Researcher: The target is the pre-rRNA-processing protein TSR2 homolog from Apocrita, possibly just one domain. The site comprises two helical stretches and the loop between them.

Target sequence: MQSAQDVILSVAQRIFSNWSALEMAVAHGMGSKDSAIQFCPWIAETLFMNENPSNNEVAEALEDYMESEFQTELEDGSAMQVAEQLLKFHRYCVEGNEAVAVTEMEKLPSLKTWILTREEIRQQGNNKPVGGVNEQTESDSEGDDERMEVPADDDWVAVKTRRKK

Starting nanobody: EVQLVESGGGLVKPGGSLRLSCAASGFTSSIRRMAWFRQAPGKEREFVSAIFSVGNSYYVDSVKGRFTISRDNAKNSLYLQMNSLRAEDTAVYYCAATTRFGPPGEGMEYWGQGTLVTVSS

The two are predicted to dock like this:
């Protein structure tokens, strides 16, 4: 039913929405919210595009994305921790154990909506957990969604020019 | 020694088609990503399309639906089928490649010399 890539997208959204370095970078205007939203499908697709990715390779790619899109050099080892979690779920999916991946995903910290598009937030509201999710938390995150997508008029989009070398 | 050699450029009328090729040689490990970039006169080089070793591909919006990227992993060859060509597609097209994990158009390690595509009446 749910494709392996869709499972990894969901995992990435949960992990990234709780990734302090990324959340802080967006909150301080070091890069666009859209770059953070696109980070999730990008890493999910990239994990399946590249044969046998290693923890070090994935961590390096996460660090490079944070530097290029958010001008942020990670100092806390969090990229390796995130990479290890992503590859754990990737392995479940590569081995045909998507159901296990979904079960294990529920053990991750809960998804925070600041990393979702407005459409994804609308879909999540339709599928709210029985426990009565606090809409006030989504409202706080929603305030940063589309209206804020350009809070940093001087984003580091230009950082991408270093890739030419 | 790693080399990328493009071919297939030329002069074509608007609405026409061209197929670019790039032959890669000298790599000692798998090429994770291959890409096409282009540079129009007086402009910065820009990303056109990329393809990963597992076959997934990416395109800049202006070429989606008109260009198709493909690769032959056994030959380390890269192709770009360009249909419905427009004057703004006029540029030198560059083949690029890397063995590194990463995003489609970033961190290219190796570059070809380029092949000229001119779209003119």
């Amino acid at each position: 039913m749910q494709s392996a890539q869709d499972v990894i997208l969901s995992v990435a959204q949960r992990i990234f929405s709780n990734w302090s370095a990324l959340e802080m970078a967006v909150a301080h205007g070091m890069g666009s919210k859209d770059s953070a939203i696109q980070f999730c499908p990008w890493i999910a697709e990239t994990l399946f595009m590249n044969e046998n990715p290693s923890n070090n390779e994935v961590a390096e790619a996460l660090e490079d994305y944070m530097e290029s899109e958010f001008q942020t050099e990670l100092e806390d080892g969090s990229a390796m921790q995130v990479a290890e979690q992503l590859l754990k779920f990737h392995r479940y999916c590569v081995e045909g154990n998507e159901a296990v991946a979904v079960t294990e995903m529920e053990k991750l910290p809960s998804l925070k909506t600041w990393i979702l598009t407005r459409e994804e937030i609308r879909q999540q509201g339709n599928n709210k957990p029985v426990g009565g999710v606090n809409e006030q938390t989504e409202s706080d995150s929603e305030g940063d969604d589309e209206r804020m997508e350009v809070p940093a008029d001087d984003d580091w989009v230009a950082v991408k020019t270093r890739r030419k070398k | 020694e790693v080399q990328l050699v493009e071919s297939g450029g030329g002069l074509v009328k608007p609405g026409g088609s061209l197929r670019l090729s790039c032959a890669a040689s000298g790599f000692t490990s798998s090429i994770r990503r291959m890409a096409w970039f282009r540079q129009a006169p007086g402009k910065e080089r820009e990303f056109v399309s990329a393809i990963f070793s597992v076959g997934n591909s990416y395109y800049v919006d202006s070429v989606k639906g008109r260009f198709t990227i493909s690769r032959d992993n056994a030959k380390n060859s890269l192709y770009l089928q360009m249909n419905s060509l427009r004057a703004e597609d006029t540029a030198v097209y560059y083949c690029a490649a890397t063995t590194r994990f990463g995003p489609p158009g970033e961190g290219m390690e190796y570059w070809g010399q380029g092949t000229l595509v001119t779209v003119s009446s």

Modeller: The structures are computed rather than measured, so every effect on binding is a prediction. Numbering runs sequentially along each chain, without an antibody scheme.

Researcher: The starting design has no reliable pose, so its contacts are unknown. Is binding worse or better with G102S+G107W in CDR3?

Modeller: Worse, by prediction, so the start remains the running best. This design has no reliable pose either, leaving the decline unexplained.

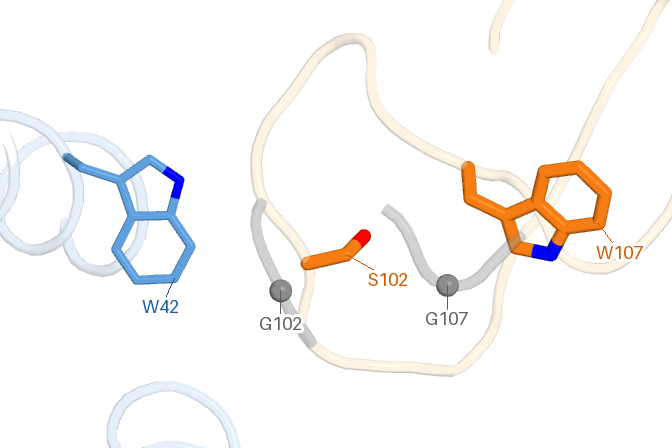
G102S+G107W is shown near target Trp42, with old side chains gray, new ones orange and target residues blue. Dashes in these pictures mark polar contacts in a single prediction; the text counts only contacts that most of the models share.

Researcher: Predict the consequence of V54I+P103N, in CDR2 and CDR3, for target engagement.

Modeller: Probably stronger engagement, and both swaps carry forward. A pose emerges in which binder Ile54 rests against target Glu51, while binder Asn103 touches target Trp42 and Trp156 and hydrogen-bonds to Thr46. That bond may help anchor CDR3, but neither swap can take sole credit.

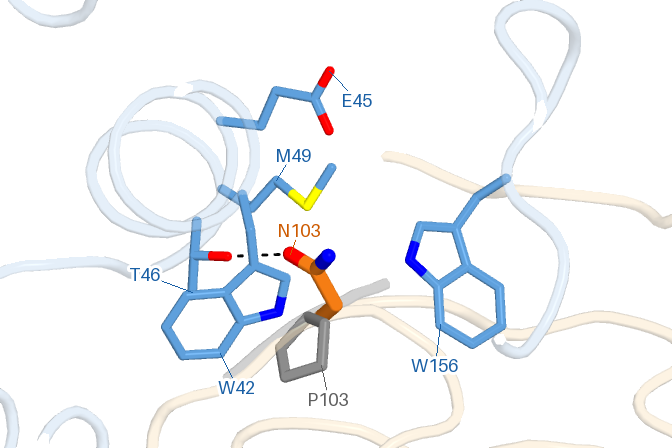
P103N is shown with target Trp42, Glu45, Thr46, Met49 and Trp156.

Researcher: CDR3's Phe101 contacts target Ile43, Thr46, Leu47, Asn50, Pro53, Val58 and Ala61. Would F101Y improve on the running best?

Modeller: No, a large predicted setback, with no dependable pose. The largely nonpolar pocket probably cannot accommodate an added hydroxyl.

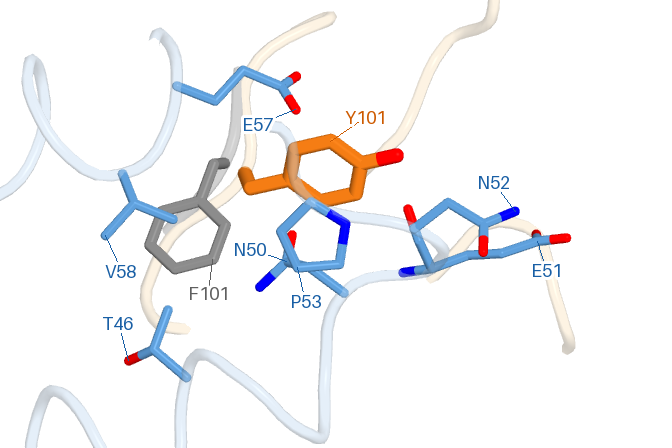
F101Y is overlaid on the earlier pose near target Thr46, Asn50, Pro53 and Val58.

Researcher: CDR2's Phe52 lies against target Met49 and Asn50. Is binding worse or better with F52S?

Modeller: Better, as modelled, and the swap stays. Serine keeps the Met49 contact and the pose shifts. Binder Arg33, Ser53 and Asn56 gain hydrogen bonds to target Asn50, Glu51 and the Phe48 backbone, respectively. Binder Arg100 loses its salt bridge to target Glu60, and binder Phe101 leaves target Ile43 and Leu47. Removing bulk may let the polar neighbours reach their partners.

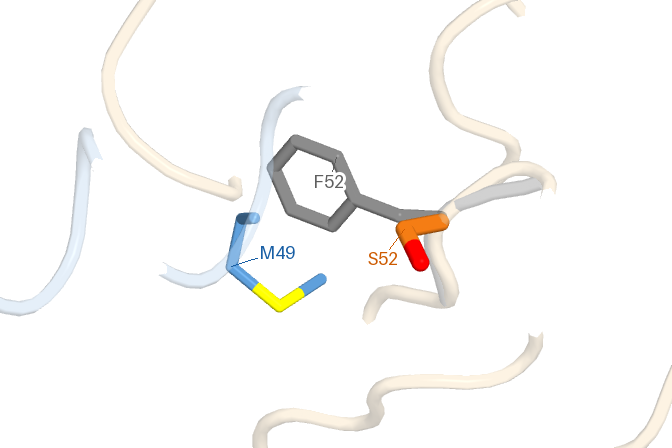
F52S is shown beside target Met49, with the old binder overlaid on the new pose.

Researcher: CDR3's Arg100 now only grazes target Asn50. Predict the consequence of R100G.

Modeller: Much weaker predicted engagement. Glycine makes no steady contact and the pose moves. So light a contact doesn't explain the drop; glycine may make the loop too flexible.

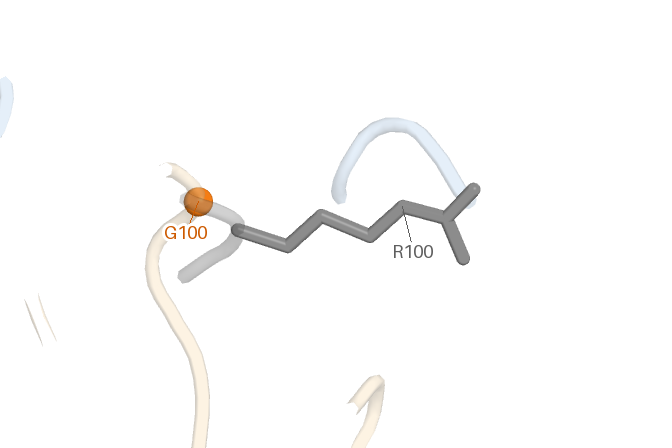
R100G is shown with the old binder overlaid on the new pose.

Researcher: The backbone of binder Gly102 hydrogen-bonds to target Asn50. Would G102L be an improvement?

Modeller: No, a major computed setback, without a credible pose. This turn probably needs glycine's small size or backbone freedom to present that bond.

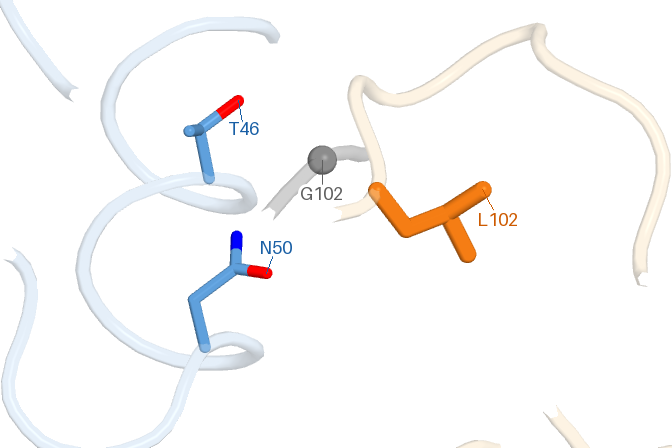
G102L is shown with target Thr46 and Asn50.

Researcher: CDR3's Pro104 sits against target Glu45 and Met49. Is binding worse or better with P104E?

Modeller: Far worse, by prediction, and the pose becomes uncertain. Repulsion from Glu45 is possible, but so is the loss of proline's packing and rigidity.

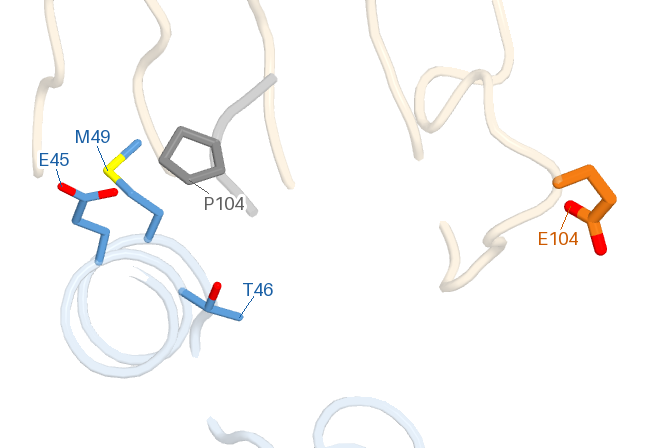
P104E is overlaid on the earlier pose near target Glu45, Thr46 and Met49.

Researcher: Predict the consequence of P104R, which brings a positive charge to those same target residues.

Modeller: Much weaker engagement is expected, again with no reliable pose. Since both charges fare badly, proline's shape probably matters more than charge.

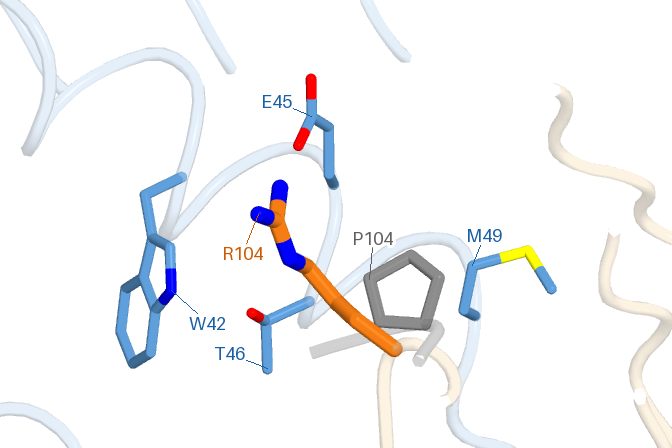
P104R is overlaid on the earlier pose near target Trp42, Glu45, Thr46 and Met49.

Researcher: Binder Ile54 leans on target Glu51. Would I54S improve on the running best?

Modeller: Yes, a predicted improvement, and it carries forward. Serine hydrogen-bonds to Glu51 through both backbone and side chain, and binder Arg32 gains a bond to the backbone of target Asn52. A small polar residue seems to suit this acidic spot better than a greasy one.

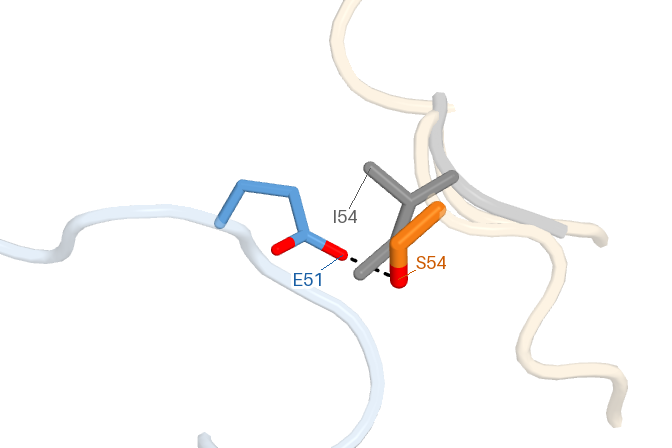
I54S is shown beside target Glu51.

Researcher: CDR2's Tyr58 covers target Glu45 and Met49. Is binding worse or better with Y58K?

Modeller: Worse, as computed. Lysine forms a salt bridge with Glu45, which also gains a hydrogen bond from binder Asn103, but the Met49 contact disappears. The charge pair apparently doesn't repay the lost aromatic packing.

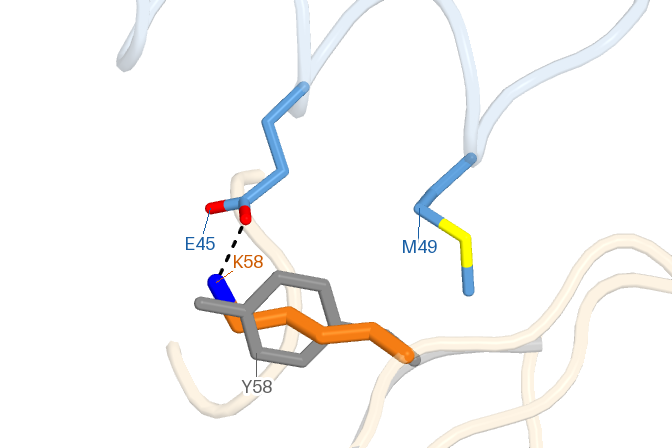
Y58K is shown with target Glu45 and Met49.

Researcher: In CDR2, Ala50 brushes target Met49, while binder Asn56 touches target Phe48 and hydrogen-bonds to its backbone. Predict the consequence of A50V+N56P.

Modeller: Weaker predicted engagement. Valine packs against Met49 and proline against Phe48, but proline cannot donate the hydrogen bond. The pose shifts: binder Asn103 gains a bond to target Trp42's backbone, while binder Arg32 and Ser54 lose some contacts with the target loop. The losses may outweigh the gains, though neither swap is isolated.

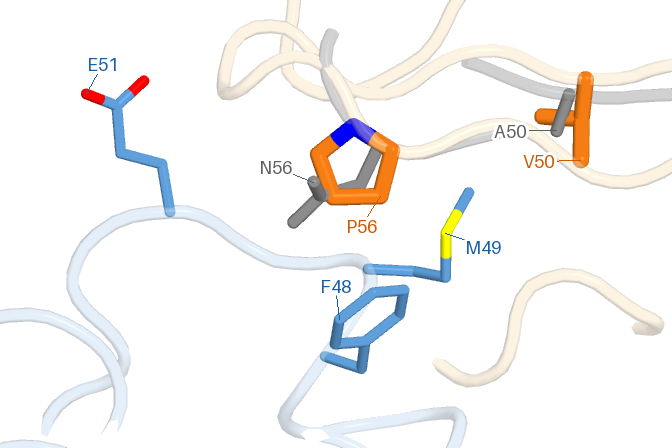
A50V+N56P is shown with target Phe48, Met49 and Glu51.

Researcher: Binder Ser54 bonds to target Glu51; binder Asn103 touches target Trp42 and bonds to Thr46. Would S54T+N103D be an improvement?

Modeller: No, the prediction is a lateral change, so the running best stands. In a shifted pose, threonine simply packs against Glu51, and aspartate bonds to Trp42 instead of Thr46. Either both positions tolerate similar residues or the effects cancel.

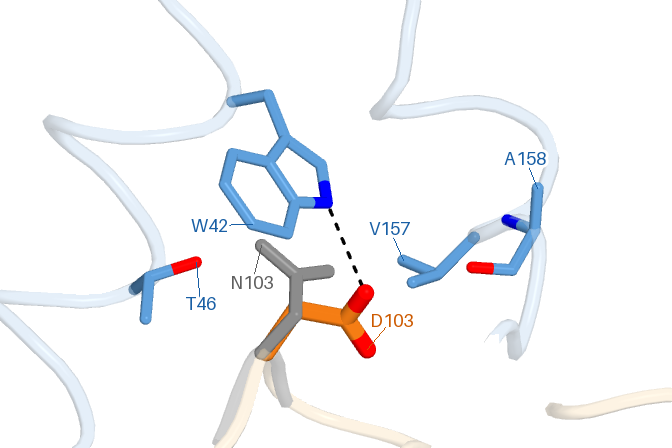
N103D is shown near target Trp42, Thr46, Val157 and Ala158, with the old binder overlaid on the new pose.

Researcher: CDR1's Arg32 touches target Asn50, bonds to the Glu51 and Asn52 backbones, and forms a salt bridge with Glu57. Binder Phe101 contacts target Thr46, Asn50, Pro53, Glu57 and Val58. Is binding worse or better with R32T+F101L?

Modeller: Far worse, as modelled. Threonine only skims Asn50 and Glu57, and leucine misses Thr46 and Pro53. New polar contacts appear elsewhere, but binder Arg33, Ser54 and Gly102 lose hydrogen bonds to the target loop. The shorter side chains probably hold that loop poorly, though their effects cannot be separated.

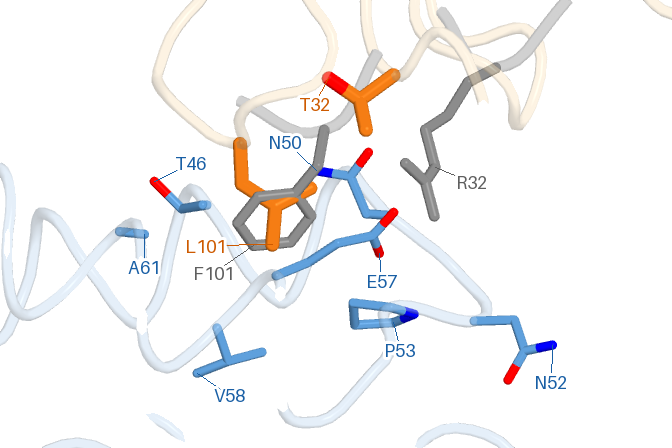
R32T+F101L is shown with target Thr46, Asn50, Pro53, Glu57 and Val58.

Researcher: Binder Arg32 and Ser54 both bond to target Glu51. Predict the consequence of R32S+S54R.

Modeller: Much weaker engagement is expected, and no trustworthy pose remains. Serine may lack the reach needed at 32, arginine may crowd 54, or both.

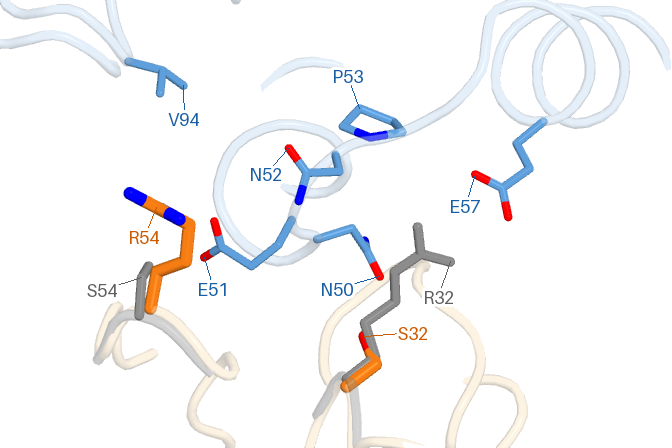
R32S+S54R is overlaid on the earlier pose near target Asn50, Glu51, Asn52 and Glu57.

Researcher: S54Y+P104I replaces the serine bonded to target Glu51 and the proline against target Glu45 and Met49. Would it improve on the running best?

Modeller: No, a large predicted setback. Tyrosine lies against target Phe48 and Glu51 without serine's hydrogen bonds, and isoleucine scarcely reaches Glu45 and Met49. This fits a need for proline, although tyrosine may contribute.

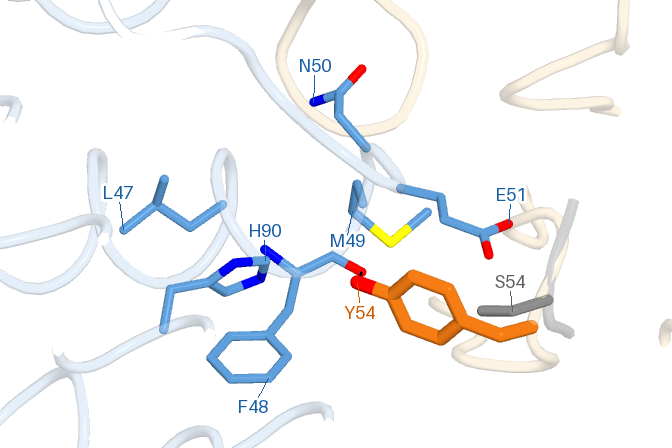
S54Y is shown with target Phe48, Glu51 and their neighbours.

Researcher: CDR2's Ala50 and Ile51 each lightly touch target Met49. Is binding worse or better with A50S+I51D?

Modeller: Far worse, by prediction, with no settled pose. Those faint contacts don't explain it. Position 51 usually faces a nanobody's core, where a charge could disturb CDR2.

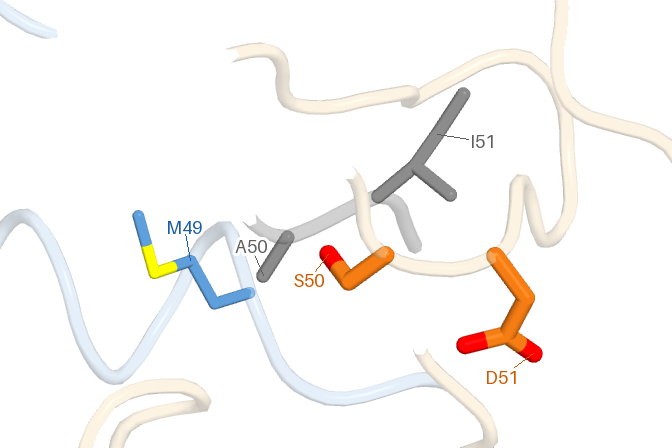
A50S+I51D is shown beside target Met49.

Researcher: Binder Phe101 nestles among target Thr46, Asn50, Pro53, Glu57 and Val58. Predict the consequence of F101S.

Modeller: Much weaker computed engagement, without a dependable pose. Serine probably leaves the pocket unfilled.

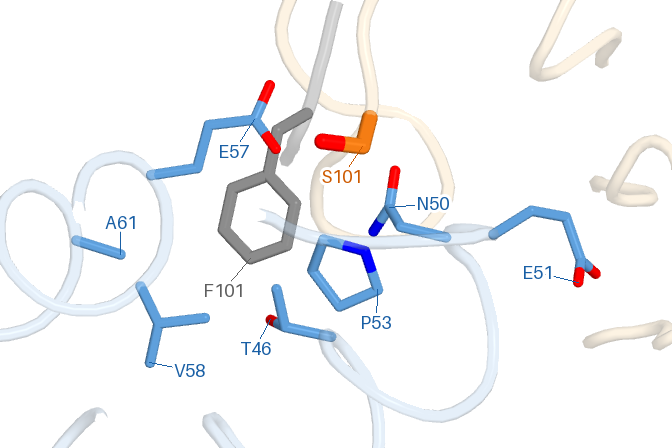
F101S is overlaid on the earlier pose near target Thr46, Asn50, Pro53 and Val58.

Researcher: That same ring borders acidic target Glu57. Would F101K be an improvement?

Modeller: No, a severe predicted setback, and the pose is unresolved. Any attraction to Glu57 seems insufficient to offset losing the ring and burying a charge.

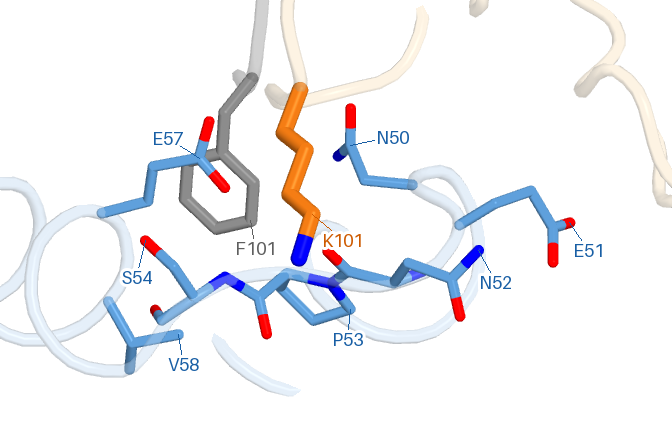
F101K is overlaid on the earlier pose near target Asn50, Pro53, Glu57 and Val58.

Researcher: Which design ranks best overall?

Modeller: The one carrying F52S+V54S+P103N relative to the start. Its predicted binding is far better, with moderate confidence in the interface.

Its sequence: EVQLVESGGGLVKPGGSLRLSCAASGFTSSIRRMAWFRQAPGKEREFVSAISSSGNSYYVDSVKGRFTISRDNAKNSLYLQMNSLRAEDTAVYYCAATTRFGNPGEGMEYWGQGTLVTVSS

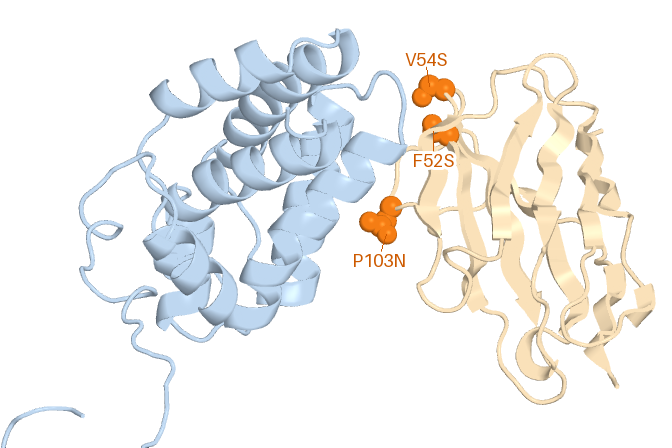
The whole complex shows the target in pale blue and the binder in pale orange, with F52S+V54S+P103N as orange spheres.

Researcher: What does this target want from a binder?

Modeller: The predictions favor a CDR3 with phenylalanine at 101 filling the pocket, glycine at 102 bonding to target Asn50, and proline at 104 against target Glu45 and Met49. Binder position 103 suits asparagine, or perhaps aspartate, beside target Trp42, and binder Arg100 is worth keeping despite its slight contact.

They also favor hydrogen bonds along target Phe48 to Asn52, supplied by binder Arg32, Arg33, Ser54 and Asn56. Against target Met49, the binder does best with a small residue at 52 and an aromatic at 58.

They disfavor polar or charged replacements at binder positions 101 and 104, bulk at 52 and 102, and trading the ring at 58 for a salt bridge. Paired swaps suggest, less certainly, avoiding a short side chain at 32, a charge at 51, a large residue at 54 and proline at 56.